# Side-chain swaps in a minibinder against a Rubinisphaera S30EA protein

The target is the sigma 54 modulation protein / S30EA ribosomal protein from Rubinisphaera. Its site spans two helices and adjoining loops, where hydrophobic side chains lie among charged ones.

Target sequence: MKIDCVIDCDLPGLVRESAEQRAQTRLGRFEEVIEDVKIAFKDHNGPKKGVDTECIVEVHLHDHPDVIIHETSDKVGKALYQGLIRAARAVARTVDVKQNRRKYQEGRQAKLEVAEV

Starting minibinder, 94 residues: HRLMRIARRYIRKLRRDPEGAEEILEEFAEEIIKEIEESEEDDEELLRQLEQVAKELKKVEEYYMMAFIFALAEKAVESSPRARRIIRRLIRRV

Here is the predicted structure of the unmutated complex.
């Protein structure tokens, strides 16, 4: 299945498609818990050398806290790569904790439904 | 053939100068676009070679493969319709 990814900035179509595909590659294993992913880039037109591009990756999860990552780099692609890696790690941590809790709750719900008169 | 020959040259550059990787990958992507636009090979063969190029880059460093694909996408925006079609297909396959 495909993760719902929204690119919240003005990008040419191929660049947008590349960003969406990278998000799918890094976050696709979590698709059942992901409601959507929002990616934005902010160009901080500050000083020269190493012009800073900020990539913001927001992963909105079903029944879990949102994961929001800010990554800055001198290259858009680098900021995206690093941002997605950190986002995937954060989602994994969130899911591992909630997955154990969810499995417990689902087991309780199933027992309650059977016992209900 | 020609895309893999180009790739081998740039992979050697990447191994010798990892700190310059971003500039090397930009040059690599530009040369690949130019070769696609000038090539008489059919699109399927070019795509197959590009997939192999991406695979070889990934063996060196996964970031290199990702950065290469992103650079290709940026440069393809202003390239020929043929190059754009081929690069779009590559993006979806890697």

All structures and outcomes here reflect a computational prediction of the interface, and none is a laboratory measurement.

At the start, binder helix 4 runs from target R26 and Y81 at one end of the site to P12, L14 and V15 at the other. Binder helix 5 lies along target L14, E17 and S18, while helix 2 reaches target K75 and K78. Each candidate is made from and compared with the parent sequence, the best design up to that point.

## The ends and flanks of helix 4

The first candidate, E62D/V77D, brings a predicted gain. Binder D62 keeps the salt bridge to target R26 with a shorter side chain. Binder V77 rested against target P12, whereas D77 meets G13 and L14 and hydrogen bonds to the backbone of L14 and V15. Binder I87 and I91 also gain contact with target L14. Aspartate plausibly caps the free backbone amides at the start of this target helix, although neither swap is tested alone. Both enter the parent sequence.

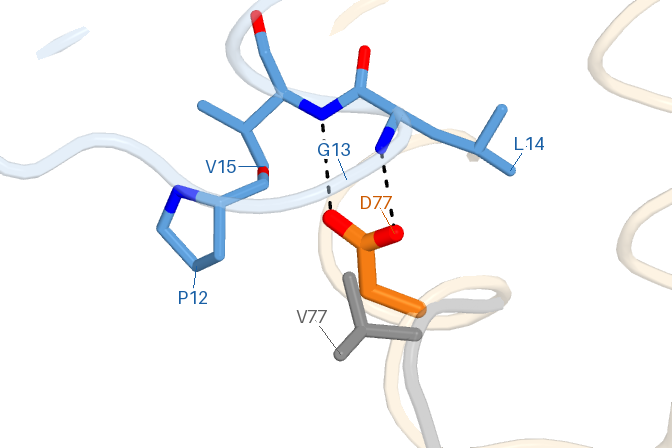
Binder V77D beside target P12, G13, L14 and V15, with the old side chain in gray, the new one in orange and target residues in blue. Only one of the repeated predictions is pictured each time, with dashes for its possible hydrogen bonds; some don't hold up in repeat predictions, and the text doesn't count them.

With E22Q/D62R, predicted affinity falls sharply. In the parent sequence, binder E22 touches target K75 and pairs with K78, and binder D62 pairs with target R26. The candidate cannot be placed reliably on the target. Removing both acids and setting an arginine opposite R26 probably spoils the charge match, but the share of each swap is unknown.

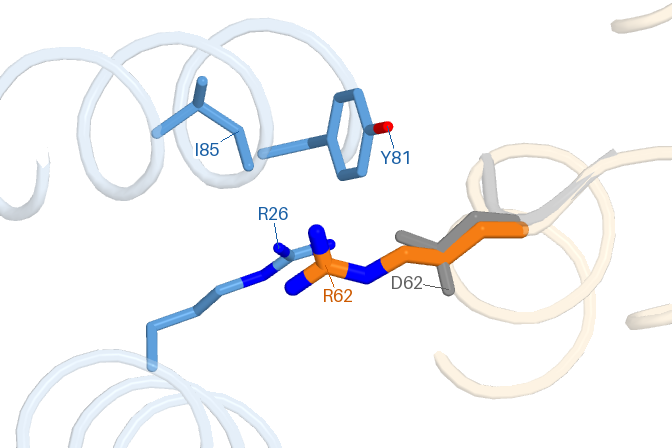
Binder D62R, overlaid on the parent's pose, with target R26, Y81 and I85.

A73K, in helix 4, is predicted to be very harmful. Binder A73 sits against target L14 and V15, and with lysine there, no dependable binding mode emerges. A long, charged side chain is likely a poor fit for a hydrophobic spot occupied by a methyl group.

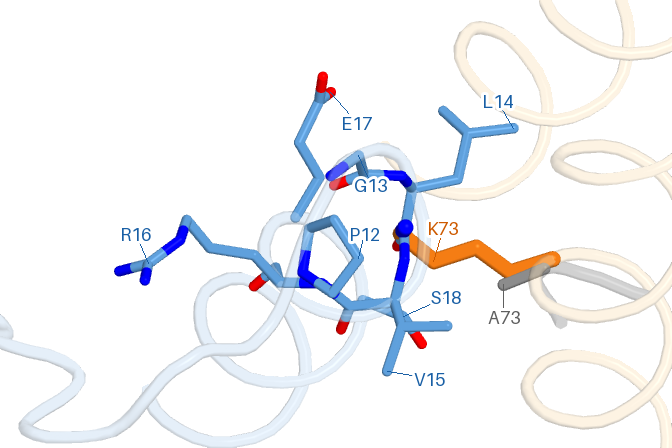
Binder A73K, superimposed on the parent's pose, with target P12 through S18.

In helix 5, R84K/R92A leaves predicted affinity about where it was. Binder R84 lay against target L14, which K84 only grazes. Binder A92 gives up the salt bridge to target E17 and just brushes Q21. These arginines appear dispensable, perhaps because binder R88 also engages L14 and E17. The swaps are not kept.

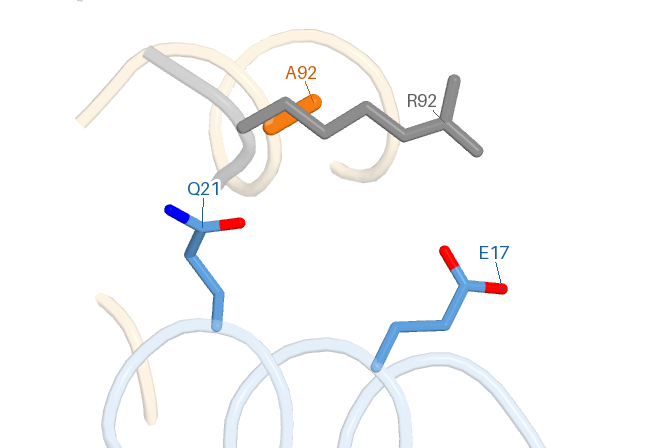
Binder R92A with target E17 and Q21.

M66K/I91L produces a large predicted loss. The parent's M66, in helix 4, contacts target R22 and Y81, and its I91, in helix 5, contacts target L14, S18 and Q21. The candidate's placement is too uncertain to assign new contacts. A positive charge beside target R22 is a plausible cause, though the altered branching at binder position 91 may also matter.

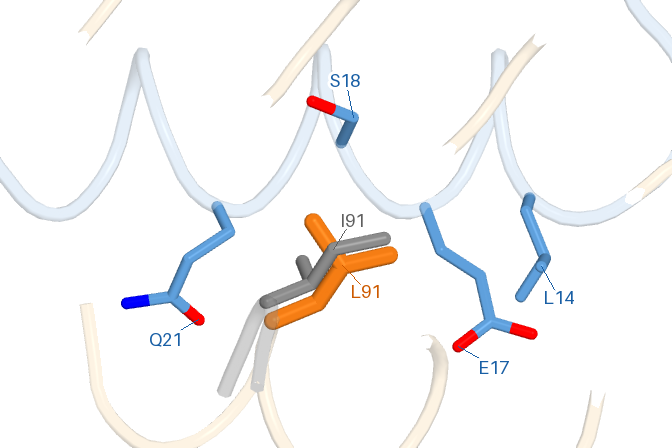
Binder I91L, overlaid on the parent's pose, with target L14, E17, S18 and Q21.

D77N is predicted to be harmless, without improving on the parent sequence. Binder N77 still touches target L14 and hydrogen bonds to its backbone, but lacks the aspartate's bond to V15 and contact with G13. This suggests that a neutral hydrogen bond acceptor can serve at the start of the target helix. D77 stays.

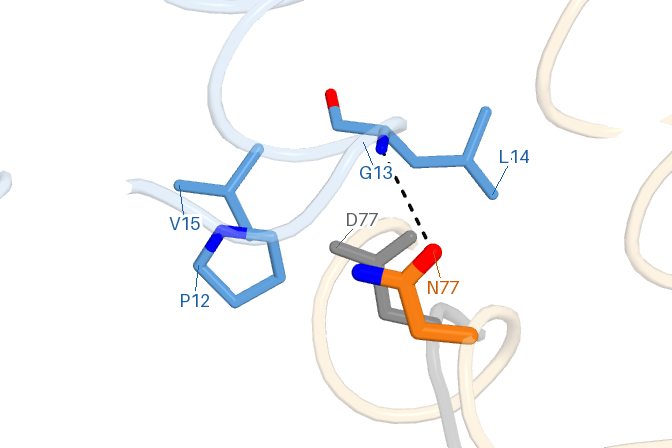
Binder D77N with target P12, G13, L14 and V15.

## The end of helix 5

The modelled interface deteriorates with I91A. Binder I91 covered target L14, S18 and Q21, while alanine makes only a backbone hydrogen bond to target R22. That bond apparently cannot replace the packing of a larger hydrophobic side chain along the target helix.

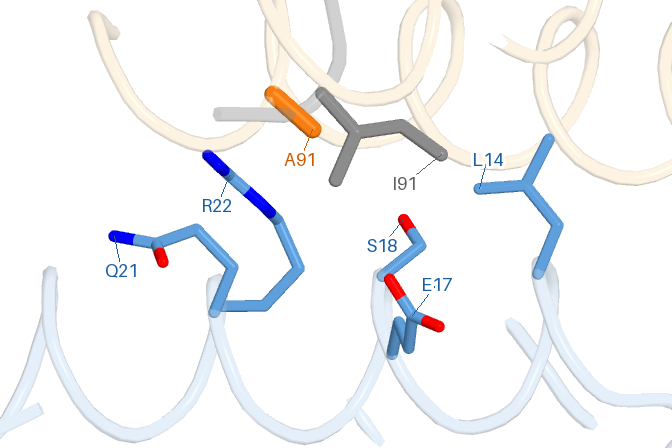
Binder I91A with target L14, E17, S18, Q21 and R22.

E26W/I91S is computed to be unfavorable. In helix 2, binder E26 had no lasting target contact, and W26 now leans on target K75. Binder S91 forms hydrogen bonds with target R22 but loses the isoleucine's packing. The result fits a need for hydrophobic bulk at position 91, although the tryptophan's effect cannot be separated out.

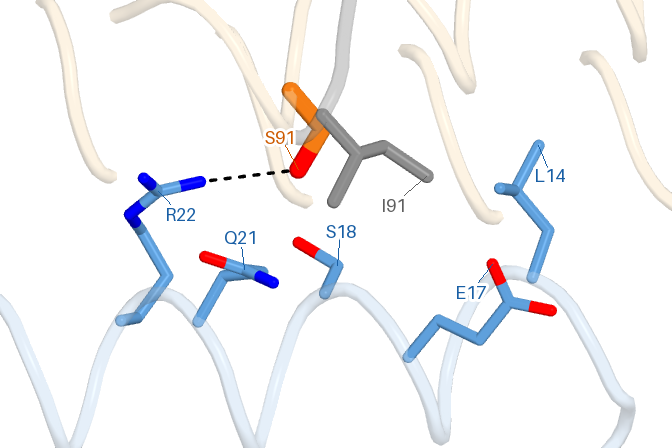
Binder I91S near target L14, S18, Q21 and R22.

## The central face of helix 4

Predicted affinity rises with M66F. Binder F66 keeps the methionine's contacts with target R22 and Y81 and adds G77 and L80. The broad ring seems to fill the space between the two target helices more completely, where glycine leaves room and leucine offers a nonpolar surface. F66 joins the parent sequence.

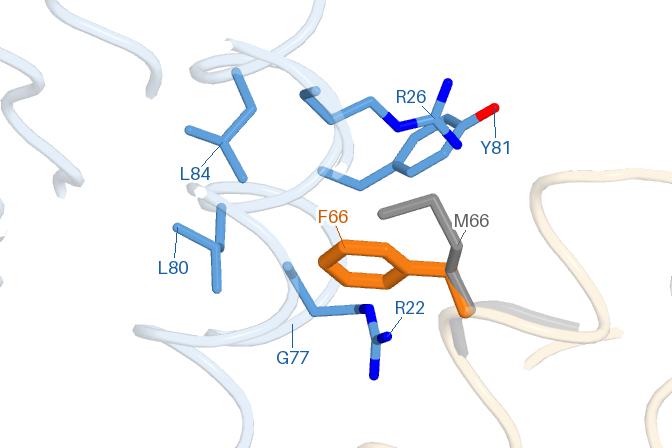
Binder M66F among target R22, R26, G77, L80, Y81 and L84.

For A73Y, the predicted loss is large. The alanine's fit against target L14 and V15 gives way to a complex with no well-defined arrangement. Since uncharged tyrosine fares as poorly as lysine, limited space is the likeliest shared explanation.

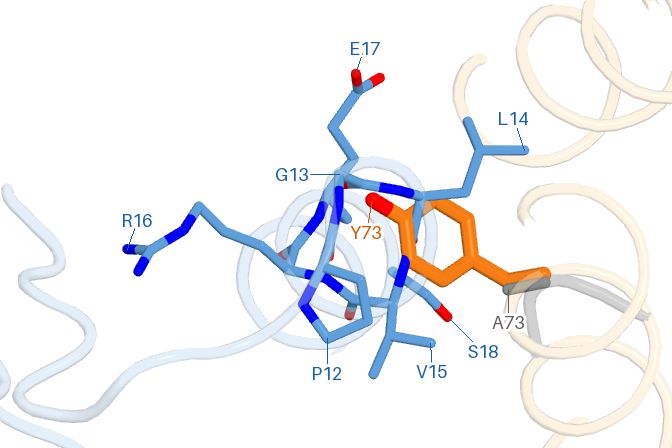
Binder A73Y, superimposed on the parent's pose, with target P12 through S18.

F70M is predicted to be helpful. Binder F70 touched target V15, V76, G77 and L80, whereas M70 touches S18 and L80. Binder I87 also loses its contact with target L14. The reduced set of contacts does not explain the gain, though a flexible chain may settle more easily than a second ring one helical turn from binder F66. M70 is carried forward.

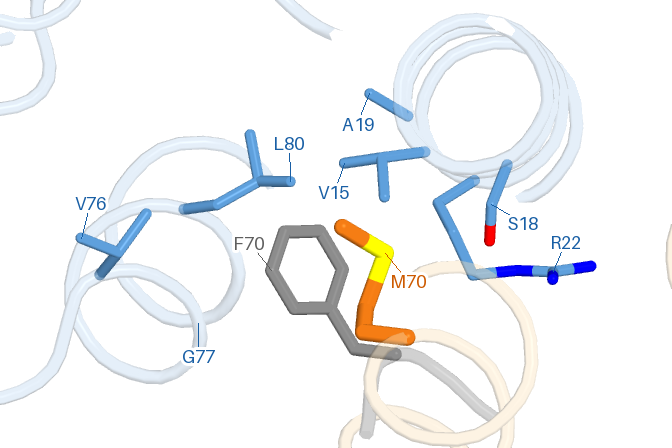
Binder F70M with target V15, S18, V76, G77 and L80.

## The binder's loops and the length of helix 4

V94Q, at the binder's C terminus, is computed to be neutral. The backbone hydrogen bond to target R22 persists, and another forms to T25. Because these contacts involve backbone, the identity of the side chain may matter little. The parent sequence keeps V94.

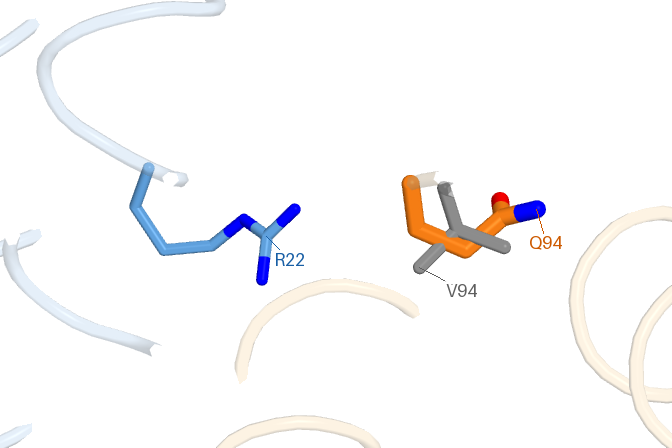
Binder V94Q with target R22.

Predicted affinity falls with Y63F/A73I. Binder F63 stays against target Y81 but loses the backbone hydrogen bond to it and the contact with K78. Binder I73 touches target P12 and L14 in place of L14 and V15. Nearby, binder D77 loses its bond to the target L14 backbone, and binder M70 moves from target S18 to G77. In helix 2, E22 leaves target K75 for a salt bridge with K78, and E26 pairs with K75. The bulkier residue 73 may be nudging helix 4 out of position, but neither swap is isolated.

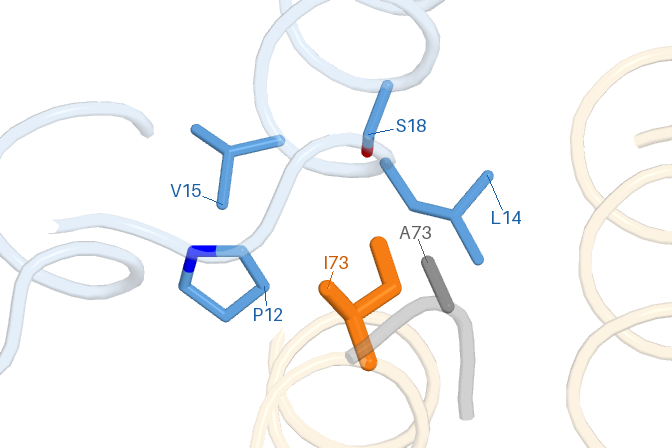
Binder A73I with target P12, L14, V15 and S18.

M65F makes little difference to predicted affinity and is not retained. Neither side chain at this helix 4 position steadily touches the target, so the ring presumably has nothing there to fill. The backbone hydrogen bond between binder Y63 and target Y81 disappears at no evident cost.

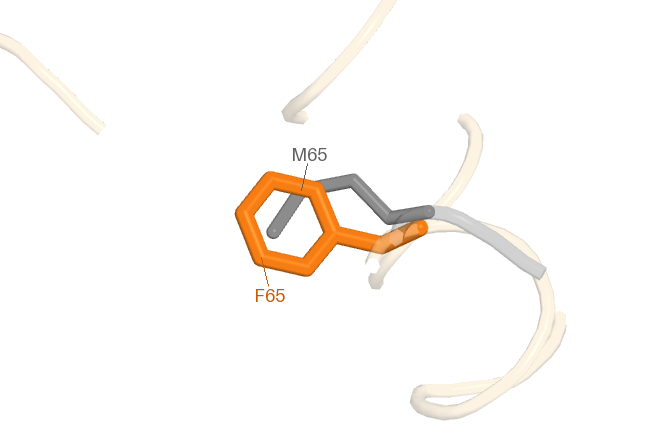
Binder M65F, with no target residue close enough to draw.

The loop swap D42S is predicted to be harmless. Neither aspartate nor serine makes a persistent target contact, which probably explains why removing the charge changes so little. D42 remains in the parent sequence.

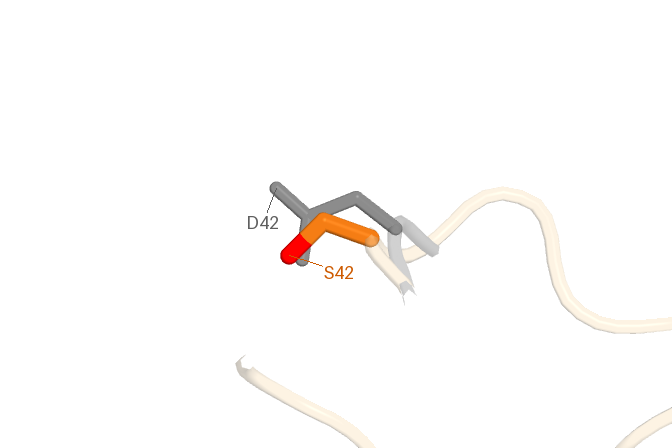
Binder D42S, with no target residue within drawing range.

Y63E yields neither a predicted gain nor a loss. Binder E63 still contacts target Y81, without the tyrosine's backbone hydrogen bond or its packing against K78. Binder F66 gains target L84, while binder E22 leaves target K75, pairs with K78 and approaches the like-charged D74. These shifts may offset one another, and a ring at position 63 appears optional. The swap is not adopted.

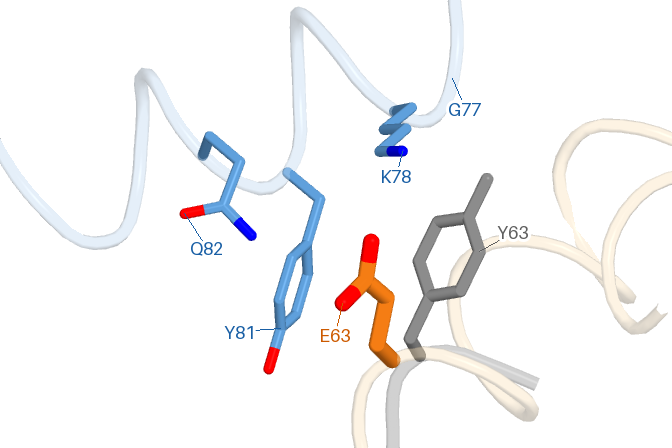
Binder Y63E with target G77, K78, Y81 and Q82.

With F66L, the modelled interface deteriorates severely. Binder L66 retains target R22, G77 and Y81 but no longer reaches L80. Binder D62 and Y63 lose their hydrogen bonds to target Y81, and a new salt bridge from binder E22 to target K78 does not compensate. Methionine also missed L80, which suggests that the reach and shape of phenylalanine matter beyond its hydrophobicity.

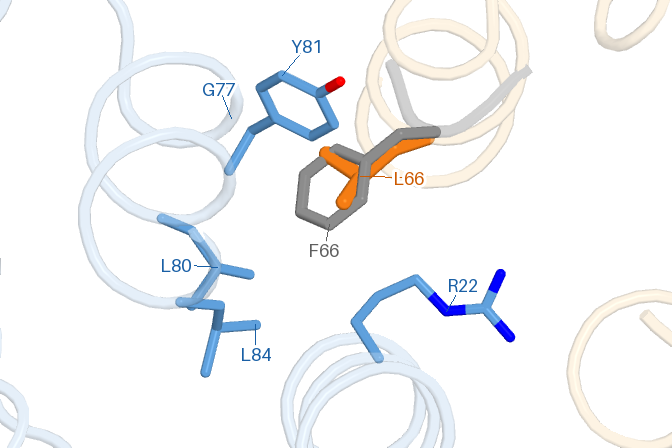
Binder F66L among target R22, G77, L80, Y81 and L84.

## The interface as a whole

The best design carries E62D/M66F/F70M/V77D. It is computed to be far more favorable than the starting design, and its interface is predicted with confidence.

Final sequence: HRLMRIARRYIRKLRRDPEGAEEILEEFAEEIIKEIEESEEDDEELLRQLEQVAKELKKVEDYYMFAFIMALAEKADESSPRARRIIRRLIRRV

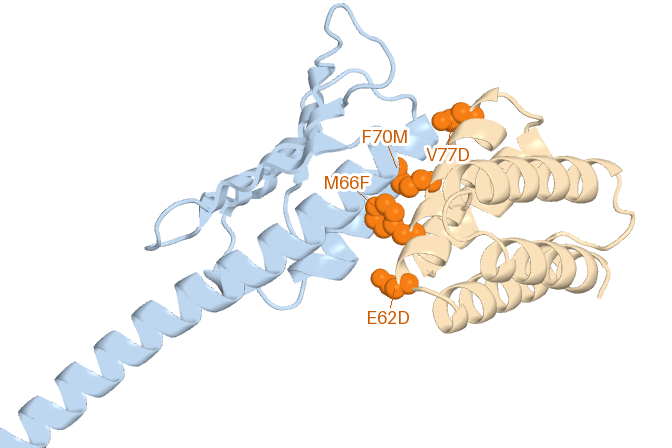
The final complex, with the target in pale blue, the binder in pale orange and side chains that differ from the start as orange spheres.

The predictions favor a hydrophobic center with closely matched side-chain sizes. On the binder, that means phenylalanine at 66 against target R22, G77, L80 and Y81, methionine at 70 against S18 and L80, alanine at 73 against L14 and V15, and isoleucine at 91 along L14, S18 and Q21. Around this center, they favor a hydrogen bond acceptor at binder 77, aspartate or asparagine, for the start of the target helix. An acid at binder 62 facing target R26 also appears suitable, though that evidence comes only from paired swaps.

Binder positions 42, 63, 65, 84, 92 and 94 tolerate the swaps tried. The predictions argue against enlarging residue 73, shrinking residue 91 or putting leucine at 66, and, less directly, against placing positive charge opposite target R22 or R26.